Interviewer: A tryptophan sits amid the helices of this site, on a WXG100 family type VII secretion target from Acetobacteraceae. The binder is a nanobody, numbered sequentially along its chain.

The target sequence is: MTVDDQAIVQEQLRQALDAFQKLQTLVLDAHRRLKGLPPAQVEAFWNGQGRRIDATLRSSAMQVEAAFKAFSATGQVASAKDRHLVTEARRYLAEGP

The starting nanobody is: EVQLQASGGGFVQPGGSLRLSCAASGSTDGVSAIGWFRQAPGKEREFVSAIRLRYVGLSYYADSVKGRFTISRDNSKNTVYLQMNSLRAEDTATYYCAPARKRGGTFEADYWGQGTQVTVSS

This is the structural model for those sequences.
Amino acid sequence: MTVDDQAIVQEQLRQALDAFQKLQTLVLDAHRRLKGLPPAQVEAFWNGQGRRIDATLRSSAMQVEAAFKAFSATGQVASAKDRHLVTEARRYLAEGP
Amino acid sequence: EVQLQASGGGFVQPGGSLRLSCAASGSTDGVSAIGWFRQAPGKEREFVSAIRLRYVGLSYYADSVKGRFTISRDNSKNTVYLQMNSLRAEDTATYYCAPARKRGGTFEADYWGQGTQVTVSS
Repeated sequence: MTVDDQAIVQEQLRQALDAFQKLQTLVLDAHRRLKGLPPAQVEAFWNGQGRRIDATLRSSAMQVEAAFKAFSATGQVASAKDRHLVTEARRYLAEGP
Repeated sequence: EVQLQASGGGFVQPGGSLRLSCAASGSTDGVSAIGWFRQAPGKEREFVSAIRLRYVGLSYYADSVKGRFTISRDNSKNTVYLQMNSLRAEDTATYYCAPARKRGGTFEADYWGQGTQVTVSS
């Protein structure tokens, strides 16, 4: 593994984690905006917009998993913060669509 | 640990409506979903509906209830509802709410609490 190869996989992991975290924030913001609304409206939102958000979040979590495997194969060690996000992505994938 | 209490059962005529409540006490942290399950006499418990609590709050329904039942959550009251419309005799059962997780295309309950009886009869 060249130094350039290590830098490439490190950047790929960083980008994947950033994208996943942004999507998590979007979901948290949605929950905050829906707080206090009638339950029927909340259900309609999740079953309308939420299915697309879920598919995007799953795709992002899959990219985190792939990038982390490539990163780890180089022998590099991720920060505690990055490992926490990887753990969150893995938990999301384990629960299924 | 979350404690779930199902309520709102009753006696109703075919075509009628009923709303069940599942009130949560304690923390729902770590709970993947809350599901409704039912058991008629002489039959196995079956999945009815579930709503995810973590991440995107998607709703799921058994084919036999799609279009008639709606699950929803009121986060301000920490309560999940099951609105049952166009009720039929075959919906007669004891209904249970439980913490659940999706496995193999369906939901499995982590444990069972007290149920609430729904009887649909002329």

Where do they meet?

Designer: Mainly at the binder's CDR2 loop, which lies against target Trp46, His31, Asp54 and Tyr92 and reaches the target's C-terminal tail. All structures and outcomes here are computed, not measured. Each mutant is compared with the reference, the best design so far.

Interviewer: Binder Gly57, in CDR2, only grazes target Trp46. How does Gly57Trp alter recognition?

Designer: Predicted recognition improves, and this becomes the reference. The indole rests against target His31, Val42 and Trp46, probably covering surface that glycine leaves bare. Binder Ser59 also gains a hydrogen bond to target Glu43 and loses its backbone bond to Asn47.

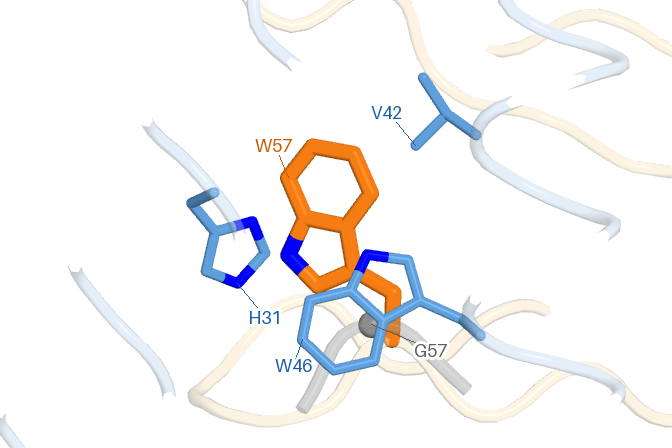
Gly57Trp beside target His31, Val42 and Trp46, with the old residue gray, the new orange and the target's residues blue. The close-ups each come from a single predicted structure, whose polar contacts are dashed; some don't hold up in repeat predictions, and the text doesn't count them.

Interviewer: Binder Arg52 forms salt bridges with target Asp54 and Glu95, Tyr55 touches target His31, Glu88 and Tyr92, and Ser59 bonds to target Glu43 and Arg51. Does Arg52Asn+Tyr55Arg+Ser59Asn tighten or loosen the modelled complex?

Designer: It loosens it greatly, leaving no reliable placement. Losing the salt bridges may contribute, but the three substitutions cannot be separated.

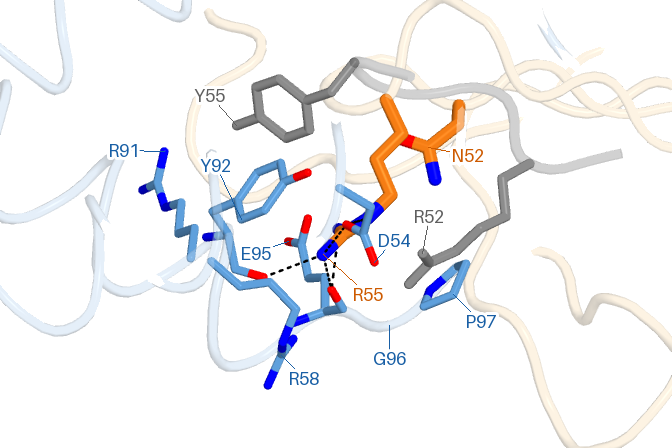
Tyr55Arg and Arg52Asn with target Asp54, Tyr92 and Glu95.

Interviewer: Binder Arg54, like Arg52, pairs with target Glu95. Quick check on Arg52Asn+Arg54Lys: gain, loss, or wash?

Designer: A large predicted loss, with no dependable pose. Lysine preserves one positive charge, which apparently is not enough beside this acidic patch.

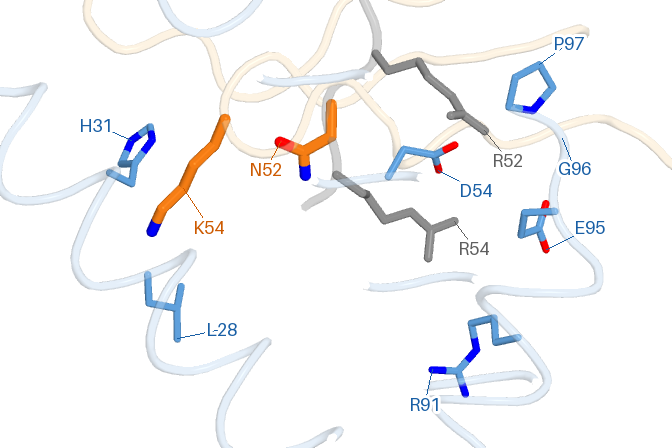
Arg52Asn+Arg54Lys with target Asp54, Arg91 and Glu95.

Interviewer: Binder Ser32, in CDR1, brushes target Glu95, the partner of binder Arg54. What does Ser32Pro+Arg54Pro do to recognition?

Designer: It worsens in the prediction. Pro32 settles against target Glu95 and binder Tyr55 gains a hydrogen bond to target Gln24, but Pro54 hardly reaches the glutamate. The lost salt bridge or a stiffer backbone could be responsible.

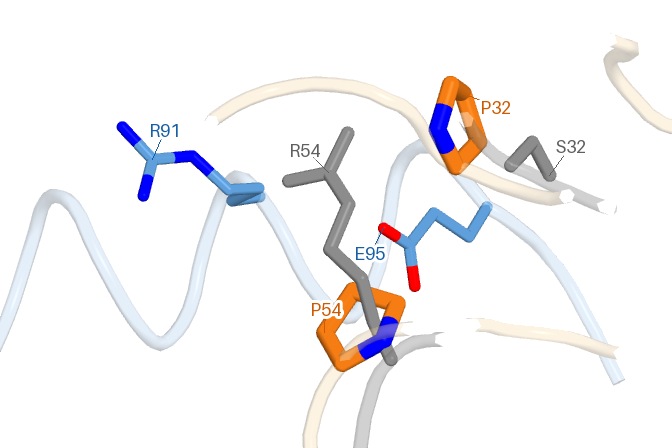
Ser32Pro+Arg54Pro near target Arg91 and Glu95.

Interviewer: Binder Leu58 lies against target Arg51 and Asp54. With both salt-bridging arginines also changed, is the modelled Arg52Ile+Arg54Asn+Leu58Thr complex tighter or looser?

Designer: Much looser, and its geometry is uncertain. Removing two positive charges facing the target's carboxylates is a plausible cause.

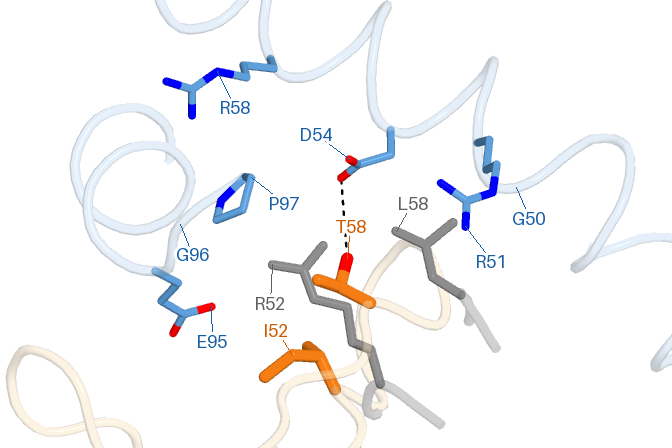
Arg52Ile and Leu58Thr with target Arg51, Asp54 and Glu95.

Interviewer: And Leu58Ser alone, replacing that leucine beside target Arg51 and Asp54: gain, loss, or wash?

Designer: A predicted loss. The binder shifts, bringing Ser58 against target His31. Binder Trp57 finds extra contacts, but the salt bridges from Arg52 to target Asp54 and from Arg54 to target Glu95 break. Leucine may help hold the loop where those pairs can form.

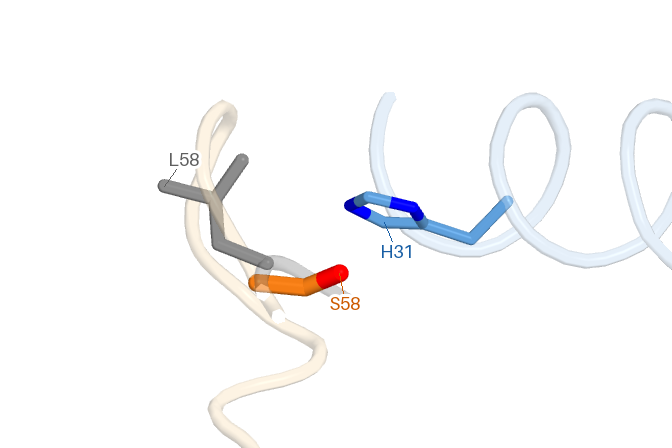
Leu58Ser with target His31.

Interviewer: Arg52Leu+Tyr55Thr+Ser59Asp changes the binder residues touching target Asp54, Tyr92 and Glu43, respectively. How does recognition respond?

Designer: It is predicted to worsen sharply, and no trustworthy arrangement emerges. Leucine cannot form salt bridges, and aspartate might repel target Glu43.

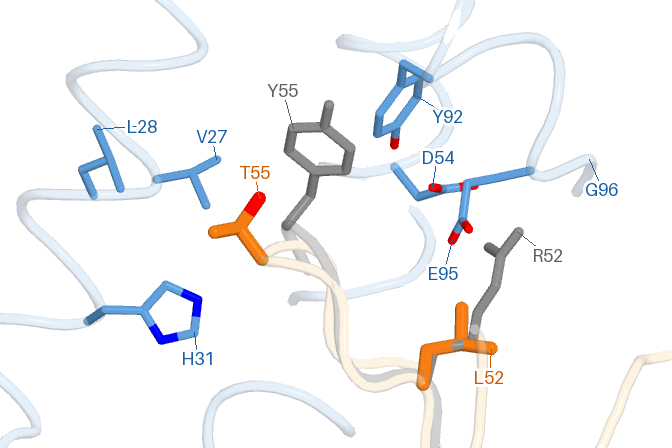
Tyr55Thr and Arg52Leu with target His31, Asp54, Tyr92 and Glu95.

Interviewer: Binder Val56 nestles among target Val27, Trp46, Gly50, Ile53 and Asp54, the last also a partner of binder Arg52. Does Arg52Ser+Val56Pro tighten or loosen the computed complex?

Designer: It loosens it severely, with no clear pose to inspect. Proline could distort the loop, but the missing arginine might explain the result by itself.

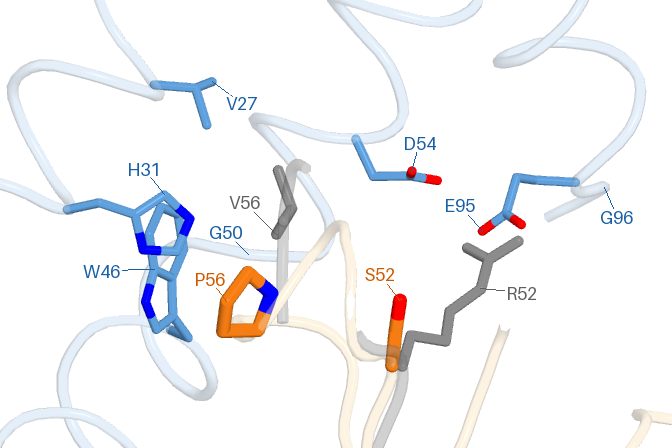
Arg52Ser+Val56Pro with target Val27, Trp46, Asp54 and Glu95.

Interviewer: Binder Tyr55 bonds to target Glu88, Trp57 covers target His31, Val42 and Trp46, and Leu58 meets target Arg51 and Asp54. Is Tyr55Leu+Trp57Tyr+Leu58Ile a gain, loss, or wash?

Designer: A loss, by prediction. Leu55 contacts target Gln24, Val27, Leu57 and Tyr92, and Ile58 keeps leucine's partners. However, Tyr57 misses target Val42, and hydrogen bonds to target Glu88 and Glu43 disappear, which may outweigh the new packing.

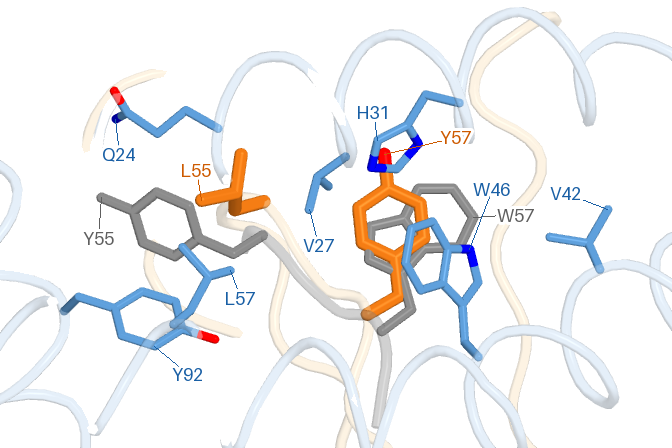
Tyr55Leu and Trp57Tyr with target Val27, His31, Val42, Trp46 and Tyr92.

Interviewer: Binder Arg52 and Leu58 both contact target Asp54, while Tyr55 leans on target Tyr92. How does Arg52Val+Tyr55Phe+Leu58Asp affect recognition?

Designer: Predicted recognition is far worse, and the binder cannot be placed with confidence. Removing a positive charge and adding a negative one near target Asp54 is probably unfavorable.

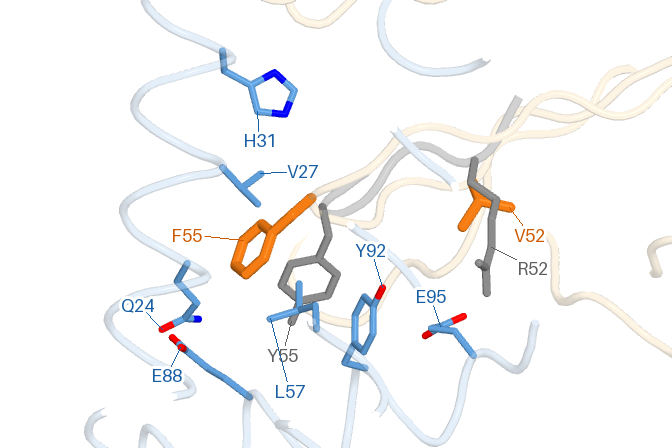
Tyr55Phe and Arg52Val with target Glu88, Tyr92 and Glu95.

Interviewer: Tyr55Thr+Trp57Pro+Ser59Phe replaces the binder's rings on target Tyr92 and Trp46, plus the serine bonded to target Glu43. Tighter or looser in the model?

Designer: Much tighter, and this becomes the reference. In a shifted pose, Thr55 touches target Val27 and Tyr92, keeps the backbone bond to His31 and adds hydrogen bonds to Glu95. Pro57 and Phe59 both meet target Trp46, with Phe59 also against target Glu43. Binder Arg54 takes over the salt bridge to target Asp54, while Arg52 bonds to the backbone of target Pro97.

Proline may shape the loop while phenylalanine supplies aromatic packing, but no single substitution can take the credit.

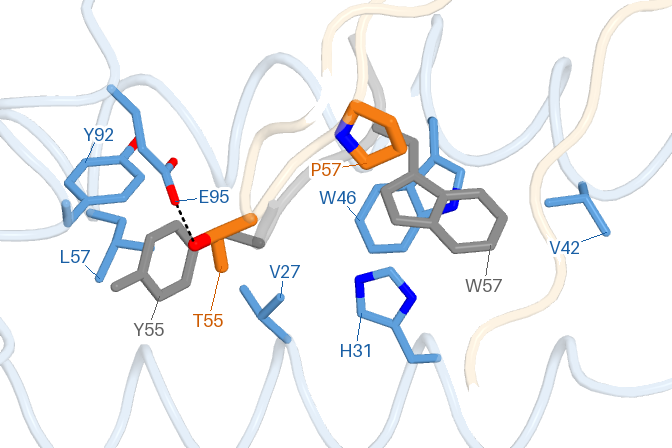
Tyr55Thr and Trp57Pro with target Val27, Trp46, Tyr92 and Glu95.

Interviewer: Now binder Thr55 bonds to target Glu95, Leu58 skims target Pro97, and Phe59 covers target Glu43 and Trp46. Thr55Trp+Leu58Ile+Phe59Ser: gain, loss, or wash?

Designer: A large computed loss. The binder moves, putting Trp55 against target Gln24 and Tyr92, and Ile58 against target Arg51 and Asp54. Ser59 bonds to target Glu43 and Arg51. These contacts apparently cannot replace the phenyl packing, threonine's bonds to the glutamate and the bridge from binder Arg54 to target Asp54.

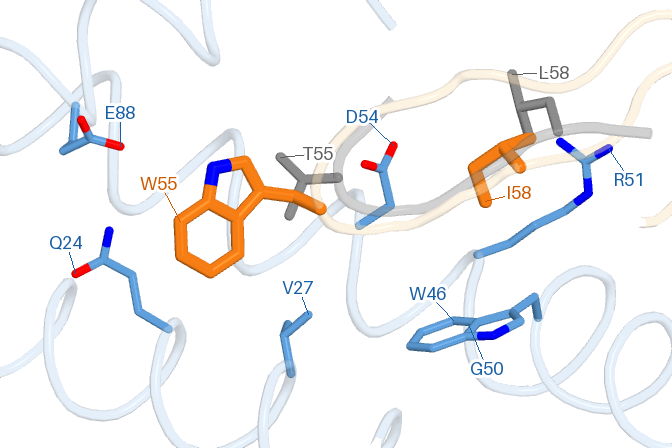
Thr55Trp and Leu58Ile with target Gln24, Arg51 and Asp54.

Interviewer: In CDR3, binder Lys102 and Asp110 have no lasting contact with the target. How does Lys102Gln+Asp110Tyr alter recognition?

Designer: Predicted recognition improves, so both substitutions join the reference. Neither new residue touches the target consistently, and the contacts do not explain the gain.

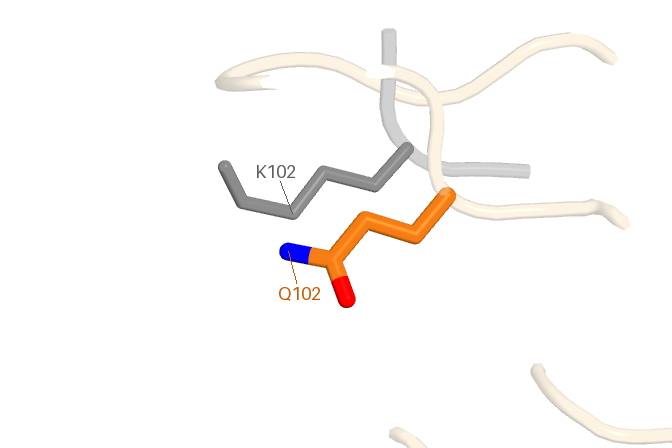
Lys102Gln, with no target residue near enough to draw.

Interviewer: Binder Arg52 bonds to the backbone of target Glu95 and Pro97, and Pro57 rests on target His31 and Trp46. Does Arg52Tyr+Pro57Asn tighten or loosen the modelled complex?

Designer: It loosens it greatly, with no convincing pose. Both the hold on the target's tail and proline's restraint of the loop may be lost.

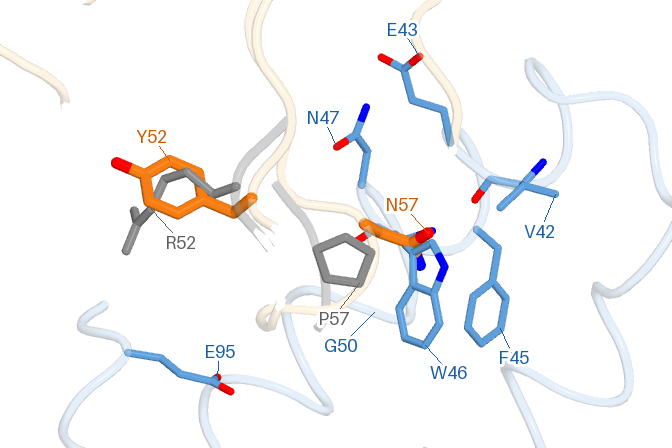
Arg52Tyr+Pro57Asn with target Glu43, Trp46 and Glu95.

Interviewer: Arg52Gly+Pro57Ile+Phe59Ser changes those same two binder residues, along with the phenylalanine on target Glu43 and Trp46. Gain, loss, or wash?

Designer: A large predicted loss, with an altered pose. Ile57 retains proline's partners, but Gly52 scarcely reaches target Pro97, and Ser59 offers only a backbone bond to target Arg51. Binder Thr55 loses its bonds to target Glu95, and Arg54 switches from target Asp54 to that glutamate. The loop's contacts seem to depend on one another.

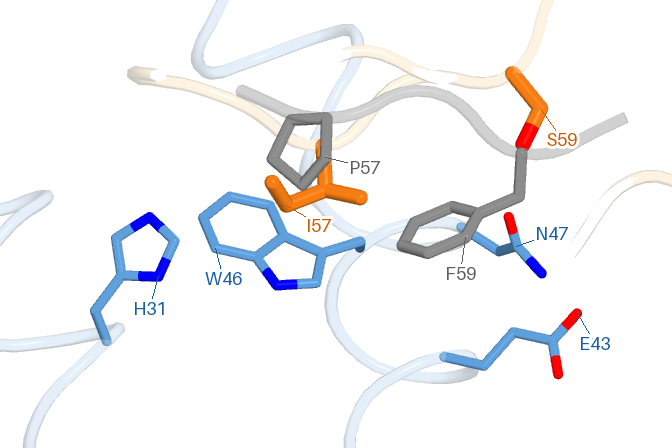
Phe59Ser and Pro57Ile with target His31, Glu43, Trp46 and Asn47.

Interviewer: Binder Arg54 pairs with target Asp54, lies against Glu95 and bonds to the backbone of Gly96. What happens to recognition with Arg54Tyr?

Designer: It worsens sharply in the prediction. Tyrosine contacts target Glu95 and Gly96 and bonds to the glutamate's backbone, but cannot form the salt bridge. Binder Arg52 also loses its bond to target Pro97. This single substitution suggests that arginine's charge and reach matter here.

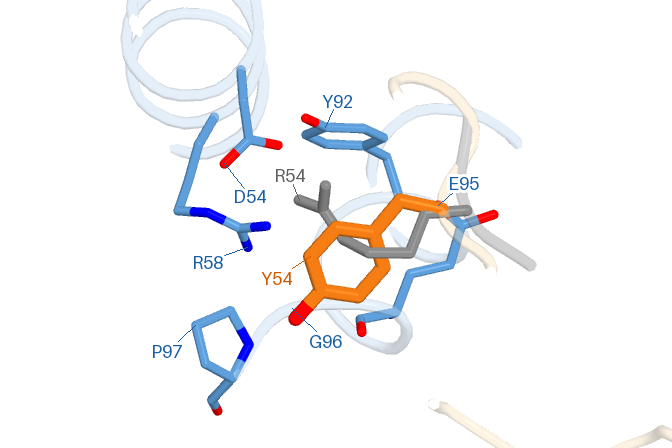
Arg54Tyr with target Asp54, Glu95, Gly96 and Pro97.

Interviewer: Which design comes out best overall?

Designer: The one carrying Tyr55Thr+Gly57Pro+Ser59Phe+Lys102Gln+Asp110Tyr relative to the start. It is predicted to bind far better than the starting nanobody, and its interface is modelled with confidence.

Its sequence is: EVQLQASGGGFVQPGGSLRLSCAASGSTDGVSAIGWFRQAPGKEREFVSAIRLRTVPLFYYADSVKGRFTISRDNSKNTVYLQMNSLRAEDTATYYCAPARQRGGTFEAYYWGQGTQVTVSS

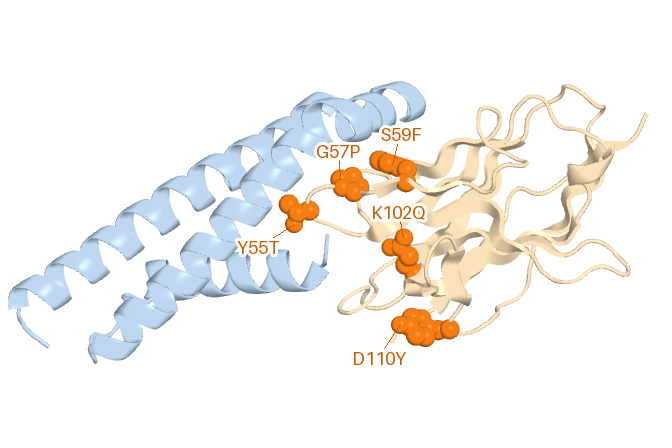
The whole final complex, with the target pale blue, the binder pale orange and side chains that differ from the start as orange spheres.

Interviewer: What does this target want from a binder?

Designer: The predictions favor a CDR2 loop that combines positive charge with close packing. Binder Arg54 pairs with target Asp54, and Arg52 donates hydrogen bonds to the backbone of the target's tail. Every mutant lacking Arg52 fares far worse, although none changes it alone.

At binder position 55, they favor a small, polar threonine that reaches target Val27, Tyr92 and Glu95. Around target Trp46, they favor the nonpolar set of binder Val56, Pro57 and Phe59. Context matters: threonine also appears in a much poorer mutant, and tryptophan at 57 helps in the earlier pose, so Thr55, Pro57 and Phe59 are best treated as a unit. In the framework, Tyr61 bonds to target Glu43, while Thr70 and Ser72 meet target Pro39, though no mutant tests them.

The predictions argue against removing either arginine, or combining a bulky tryptophan at 55 with serine at 59. Acidic residues at binder positions 58 and 59 also look risky, but appear only alongside the loss of Arg52.